# Shaping a nanobody against an ArnR1-like protein

The target is an ArnR1-like winged helix-turn-helix domain-containing protein from the TACK group, possibly just one domain of it.

Target sequence: MSVLMDAHLRILRRLERAGPEGVVASELIPDRVAREFVLKYLASKGLIVRRRKFRGERVFITTKGLVLLRDYGDGVT

The site is mostly helical, with nonpolar residues such as I11, L28 and F37, the arginines R10, R14 and R17, and a loop carrying I29, P30 and D31.

Starting nanobody: EVQLVESGGGVVQPGGSLRLSCAASGSTVSDALVAWYRQAPGKQRELVALISFIGIIFSADSVKGRFTISRVNAKDTVYLQMNSLRPEDTALYYCYMLKISDTGGYEYWGQGTLVTVSS

Folding the sequences together gives this model.
């Protein structure tokens, strides 16, 4: 997919490292507007899932995201 | 150290034009999400225009067709071309840059440049 940048892959790697707990969305990207643009794009590609939890939004990598990260990213063996 | 320096603000008549510049030092803009925000007296800061990581451009409805964001990666500089200025465009304009590293997102803000549109 020619429209993914290193920044997107870095986000996916961080989510992979976090495992089933995911990451609080504001810890990924503090600014609300910028966060929405970036996460909405990744979610639209099926690479992440966004869930509103008790006091905030958490972000999780999908199976599609893990496969893509292995094909593109530094985690390829 | 990463620093954003805005310039180009000033006083202009309605219908006039200004070009704002945001020079990044200590960092590149080619791998960043970049944006211009503005804050008028008594109002919340609002997004004016943004270039996403993949180069998709967004502009607020209030400035569509009048303002154009661009970046010149060779100069590590982001621009906002403002045409057909109106009194309601009077605000302090801020440059914003988001970089994603292996350790997280890093945000940078300029100090702002004042634009005054008065008859």
């Amino acid at each position: 997919m020619s429209v993914l940048m290193d920044a997107h892959l870095r986000i996916l790697r961080r989510l992979e490292r976090a495992g089933p707990e995911g990451v609080v969305a504001s810890e990924l990207i503090p600014d609300r507007v910028a966060r929405e643009f970036v996460l909405k794009y990744l979610a639209s590609k099926g690479l992440i899932v966004r869930r509103r939890k008790f006091r905030g939004e958490r972000v999780f990598i999908t199976t599609k995201g893990l496969v893509l990260l292995r094909d593109y990213g530094d985690g390829v063996t | 150290e990463v620093q954003l320096v805005e310039s180009g603000g000033g006083v202009v008549q309605p219908g006039g034009s200004l070009r704002l510049s945001c020079a990044a030092s200590g960092s590149t803009v080619s791998d960043a999400l970049v944006a211009w925000y503005r804050q008028a007296p008594g109002k919340q800061r609002e997004l004016v225009a943004l270039i996403s990581f993949i180069g998709i451009i967004f502009s607020a409805d209030s400035v569509k067709g009048r303002f154009t964001i661009s970046r010149v990666n060779a100069k590590d500089t982001v621009y906002l071309q403002m045409n057909s200025l109106r009194p309601e465009d009077t605000a302090l304009y801020y440059c914003y840059m988001l970089k994603i590293s292996d350790t997280g997102g890093y945000e940078y803000w300029g100090q702002g440049t004042l634009v005054t549109v008065s008859s």

Numbering runs sequentially along each chain, not by an antibody scheme. All structures, and all verdicts on binding, are computed rather than measured. Each step alters the reference, meaning the best design so far.

## I100F

Does I100F compromise recognition of the target? No, predicted recognition improves greatly. In the binder's CDR3, isoleucine rests against target A7, R10, I11 and I29. Phenylalanine keeps these contacts and a backbone hydrogen bond to R10, and also reaches L28, perhaps filling the patch more fully. This becomes the reference.

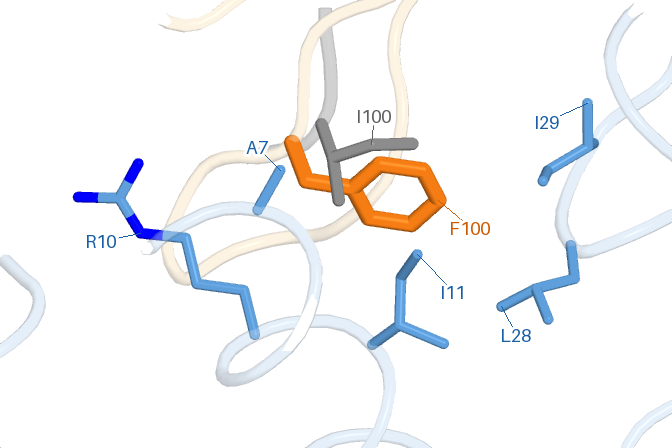
I100F, with the old side chain gray, the new one orange, and target A7, R10, I11, L28 and I29 blue. Here and below, any dashes link polar atoms that lie close in one sampled model; the text follows the consensus of the predictions, so the two can differ.

## F58M/L98E/F100Y/E107D

Would F58M/L98E/F100Y/E107D make binding worse or better? Much worse, by prediction. No reliable bound arrangement emerges. Binder L98 lies against target I29, where a charge may be costly, but no single change can be blamed.

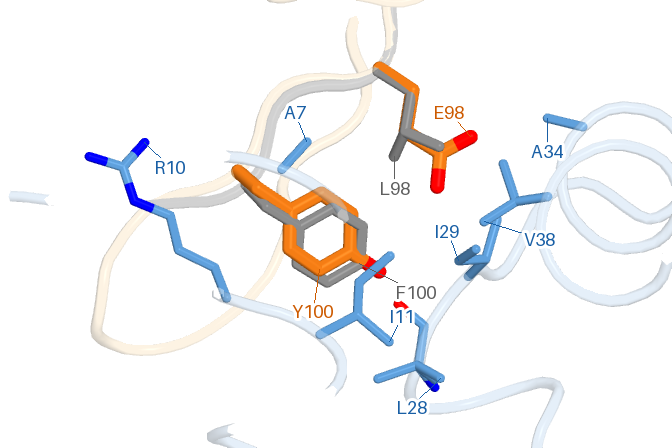
F100Y and L98E overlaid on the reference pose, near target I11, L28, I29 and A34.

## L50F/F53W/Y96S/F100Y

How does binding shift, if at all, with L50F/F53W/Y96S/F100Y? Predicted binding shifts sharply downward. The changes enlarge binder side chains facing target F37, H8 and I11, and remove a ring lying against D31 and A34. Crowding is plausible, but there is no dependable structure to check.

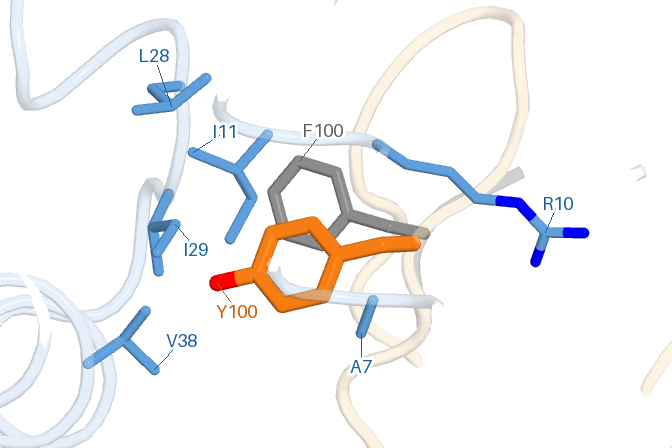
F100Y overlaid on the reference pose, near target A7, R10, I11, L28 and I29.

## D102Y

If the binder carried D102Y, would binding get stronger? No, it is expected to stay about the same. Tyrosine gives up a salt bridge to target R10 while still touching T77, and binder L47 loses contact with target F37. The bridge seems dispensable here, and the reference stands.

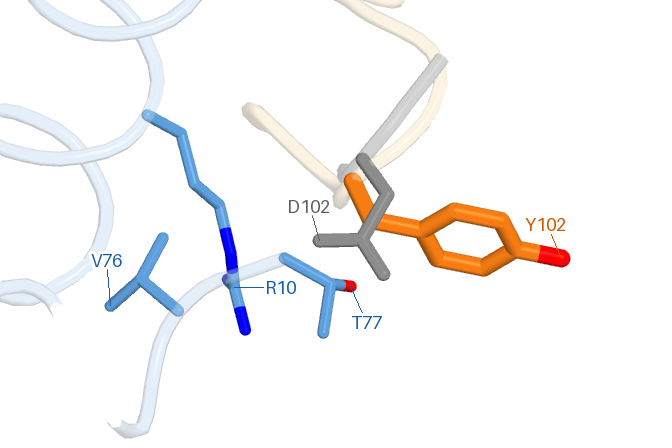
D102Y with target R10, V76 and T77.

## F100L

Does F100L compromise recognition? Yes, predicted recognition suffers badly. Without the ring against target I11, L28 and I29, the binder cannot be placed with confidence. Isoleucine is as small as leucine and does settle there, so shape may matter more than size.

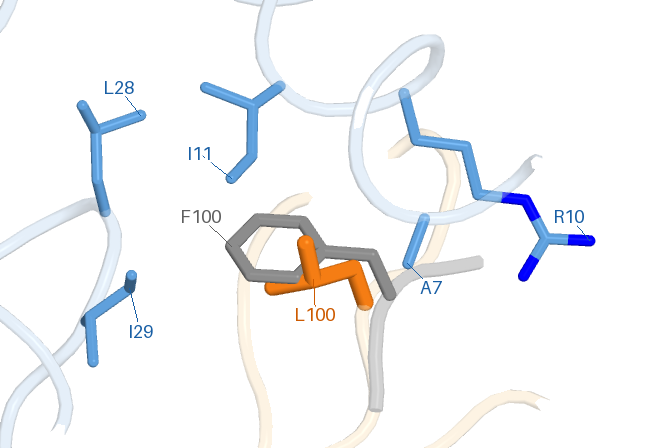
F100L with target A7, R10, I11, L28 and I29.

## E107W

Would E107W make this a worse binder or a better one? Far worse, the prediction says. Binder E107 lies against target P30 and D31 and hydrogen-bonds to the D31 backbone, despite their like charges. The variant has no trustworthy pose, possibly because tryptophan is bulky and cannot accept that bond.

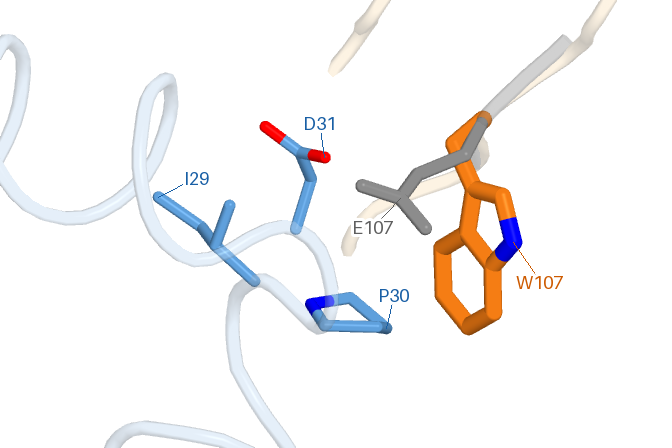
E107W overlaid on the reference pose, near target I29, P30 and D31.

## F53V

Which way, if any, does F53V move binding? Steeply downward, as modelled. In the binder's CDR2, F53 spans target M5, A7, H8 and V38. Valine is probably too short to cover this surface, and no convincing complex emerges.

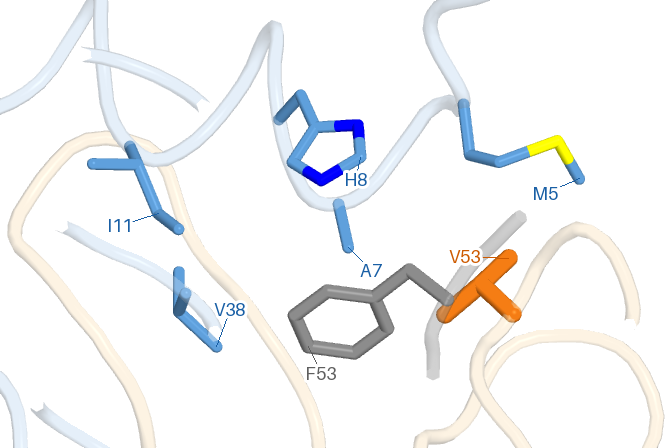
F53V overlaid on the reference pose, near target M5, A7, H8 and V38.

## F58Y

With F58Y, would binding strengthen? No, predicted binding stays about level. Either ring sits against target F37, and the added hydroxyl finds no new partner. The reference keeps F58.

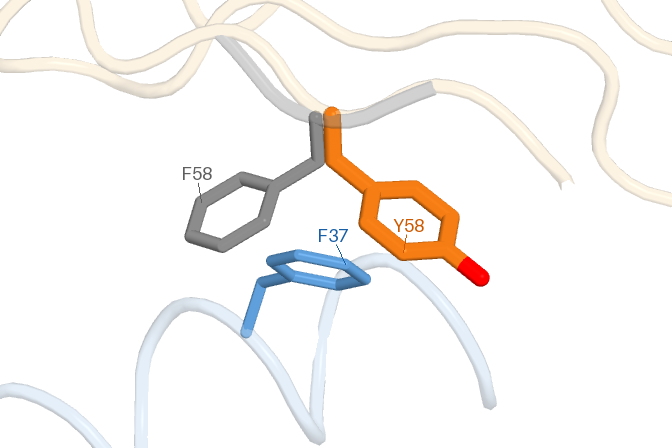
F58Y with target F37.

## G104Y

Does G104Y impair recognition? No, computed recognition is essentially unaffected. Glycine has no lasting target contact, whereas tyrosine leans on target R14, and binder T103 now meets target R13 and R14. Target R10 loses its salt bridge to binder D102, and its backbone hydrogen bond passes from binder F100 to D102. Gains and losses may cancel, and the change is not kept.

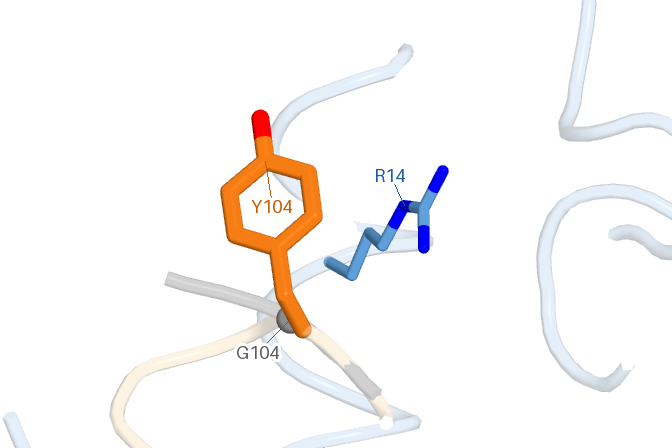
G104Y with target R14.

## G104R

Would G104R make binding worse or better? Better, by prediction. The arginine only grazes target R14, while its neighbours gain and lose the same contacts as with tyrosine. The contacts do not explain the advantage, especially beside a positive target residue. This becomes the reference.

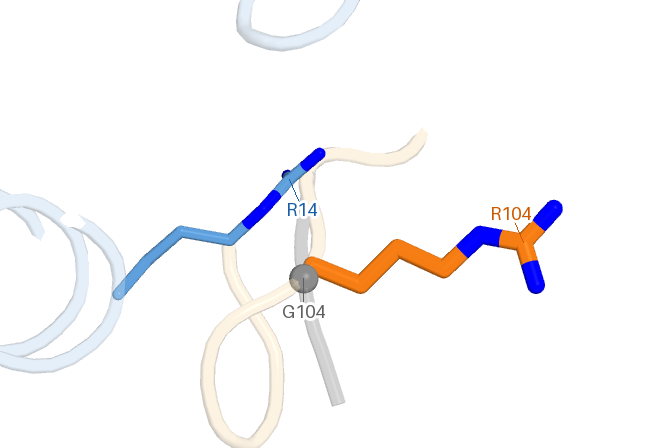
G104R with target R14.

## S101G

How does binding respond, if at all, to S101G? Modelled binding shifts downward. Both residues merely brush target R10. Binder G105 gains a backbone hydrogen bond with target L28, but binder D102 loses its bond to target R10, and binder T103 leaves target R13. Glycine's flexibility may let the loop rearrange.

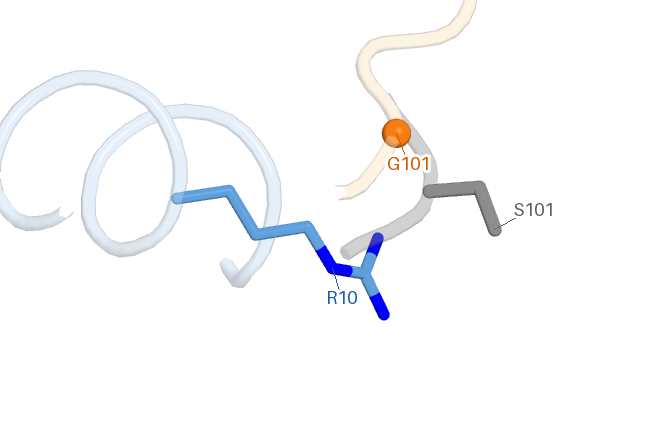
S101G with target R10.

## L33V/Y96F/T103A/E107K

If the binder carried L33V/Y96F/T103A/E107K, would it bind more strongly? No, it is predicted to weaken greatly. The replaced residues touch target R13, R14, P30, D31 and A34, and the variant finds no clear placement. Lysine cannot accept glutamate's hydrogen bond from the target backbone, which is one possible cause among several.

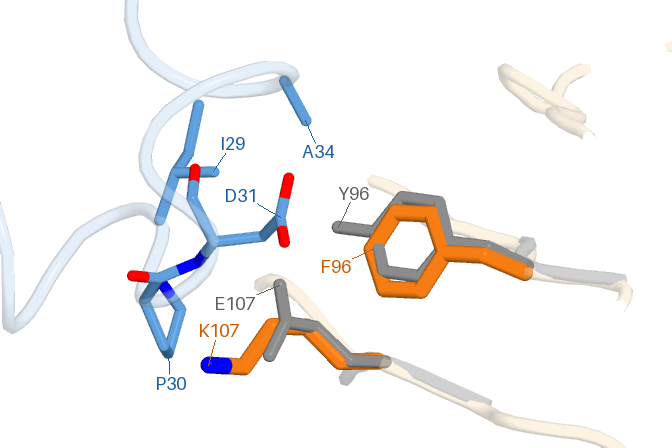
E107K and Y96F overlaid on the reference pose, near target I29, P30, D31 and A34.

## L33E/Y96I/F100I/T103A

Does L33E/Y96I/F100I/T103A compromise recognition? Yes, severely, according to the prediction. Binder L33 and Y96 both cover target A34, so adding a charge and removing a ring could spoil that fit. With an uncertain pose and simultaneous changes, this remains a guess.

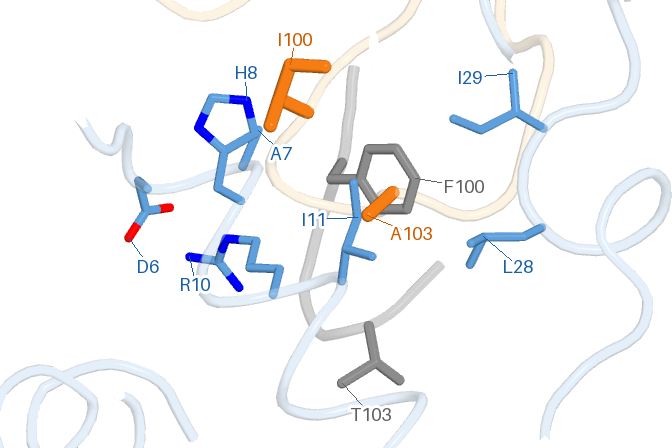
F100I and T103A overlaid on the reference pose, near target A7, R10, I11 and L28.

## F100I/S101T/T103D/Y106L

Would F100I/S101T/T103D/Y106L leave binding worse or better? Worse, as computed. Binder position 100 loses target L28, and position 103 trades packing against target R13 and R14 for a salt bridge to R17. Binder positions 101 and 106 stay peripheral. Polar contacts gained elsewhere, including binder D102's bridge to target R10, apparently do not compensate.

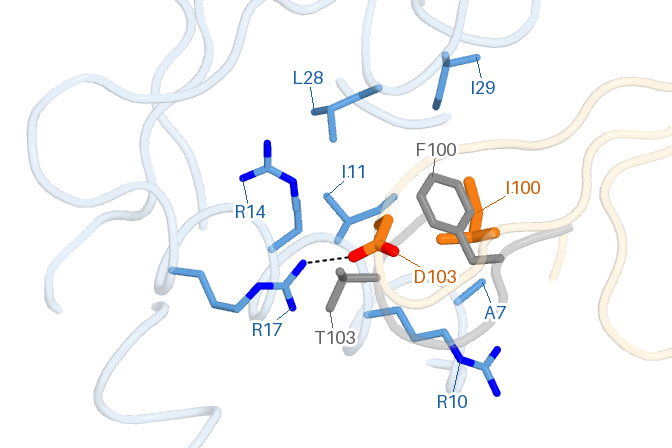
F100I and T103D with target R10, I11, R14, R17 and L28.

## T103D

How does binding shift, if at all, with T103D alone? The predicted shift is downward. Aspartate forms a salt bridge with target R17 but loses threonine's packing against R13 and R14 and its backbone hydrogen bond to R14. Water competes for exposed charges, so the bridge may be worth less than the close fit it replaces.

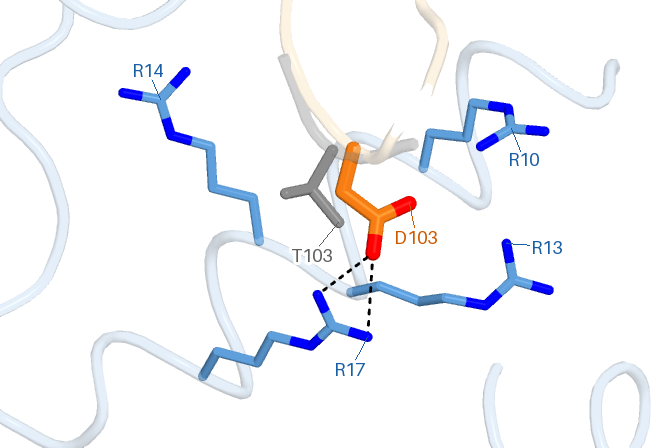
T103D with target R10, R13, R14 and R17.

## S101G/D102Y/T103Q/Y106L

If the binder carried S101G/D102Y/T103Q/Y106L, would binding get stronger? Yes, it is predicted to strengthen. Binder Y102 lies along target R17 with a backbone hydrogen bond, replacing aspartate's bridge to R17 and bond to R10. Binder Q103 leaves target R13 but keeps its hold on R14 and adds a side-chain hydrogen bond there. Backbone bonds return between binder F100 and target R10, and between binder G105 and target L28.

Binder G101 and L106 make little or no contact. The credit belongs to the combination, which becomes the reference even though S101G alone is unfavorable.

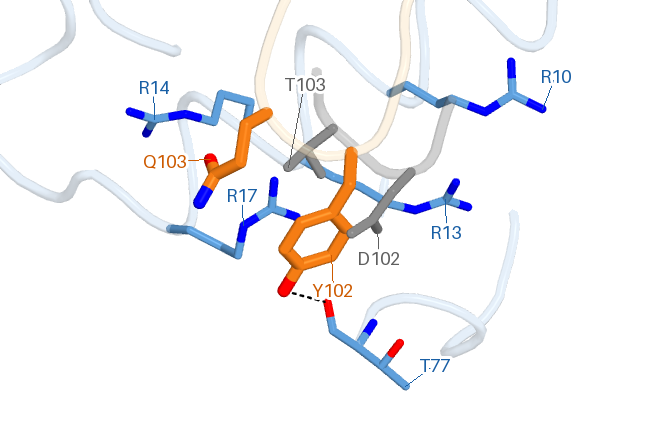
T103Q and D102Y with target R10, R13, R14 and R17.

## F100L in the altered loop

Does F100L compromise recognition in this setting? Yes, predicted recognition again falls steeply. Replacing the ring that touches target I11, L28 and I29 leaves no credible pose, suggesting that leucine suits neither version of the loop.

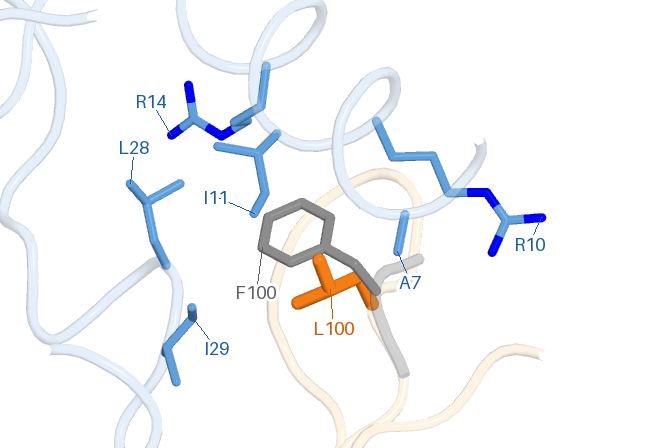
F100L with target A7, R10, I11, R14, L28 and I29.

## F100I

Would F100I, restoring the starting residue, make binding worse or better? Neither, by prediction. Isoleucine keeps target A7, R10 and I11 but loses L28, I29 and the backbone bond to R10. Binder Q103 also loses its side-chain bond to target R14. However, binder R104 now rests on target L28, which may explain why the ring matters less here. The reference keeps F100.

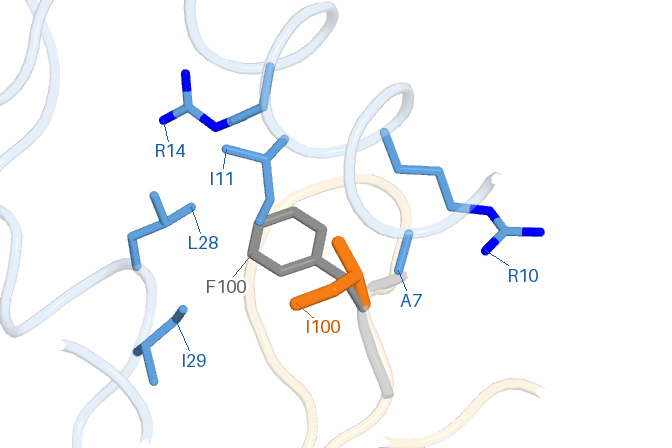
F100I with target A7, R10, I11, R14, L28 and I29.

## I54P/F100I/Y102D/Q103D

Where does binding go, if anywhere, with I54P/F100I/Y102D/Q103D? Downward, as modelled. Proline keeps target V3 but exchanges Y41 for M5 and H8, while isoleucine loses L28. The aspartates keep their backbone bonds but give up packing against target R14 and R17, and binder D103 bridges to target R17. This echoes T103D, though the causes cannot be separated.

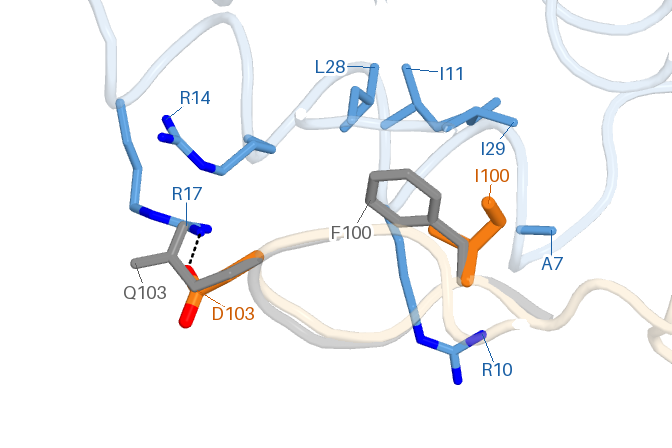
F100I and Q103D with target R10, I11, R14, R17 and L28.

## The resulting design and what the target favors

The best design carries I100F/S101G/D102Y/T103Q/G104R/Y106L. It is predicted to bind far better than the start, with a confidently modelled interface.

Final sequence: EVQLVESGGGVVQPGGSLRLSCAASGSTVSDALVAWYRQAPGKQRELVALISFIGIIFSADSVKGRFTISRVNAKDTVYLQMNSLRPEDTALYYCYMLKFGYQRGLEYWGQGTLVTVSS

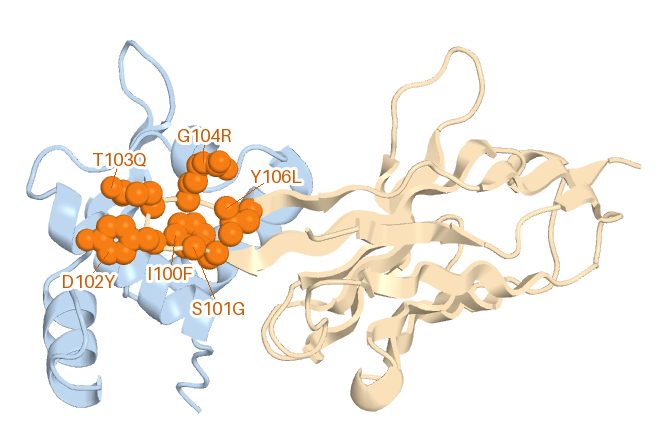
The whole complex, with the target pale blue, the binder pale orange, and side chains that differ from the start as orange spheres.

The predictions favor broad nonpolar coverage. Binder F53 supplies a ring over target M5, A7, H8 and V38, while binder L47, L50 and F58 gather around target F37, with tyrosine also acceptable at 58. Binder position 100 favors phenylalanine, which isoleucine matches in the final loop. Binder L33, Y37, I54, Y96 and L98 extend the interface, although none is tested alone.

At the target's arginines, the predictions favor packing combined with hydrogen bonds, as binder Y102 and Q103 provide within their combination. Arginine is favored at binder position 104 for unclear reasons, and glutamate at 107 appears worth keeping for its bond to the target's D31 backbone.

The changes to avoid are leucine at 100, valine at 53, tryptophan at 107, aspartate at 103, and glycine at 101 without its accompanying changes. On this site, a close fit seems to count for more than pairing opposite charges.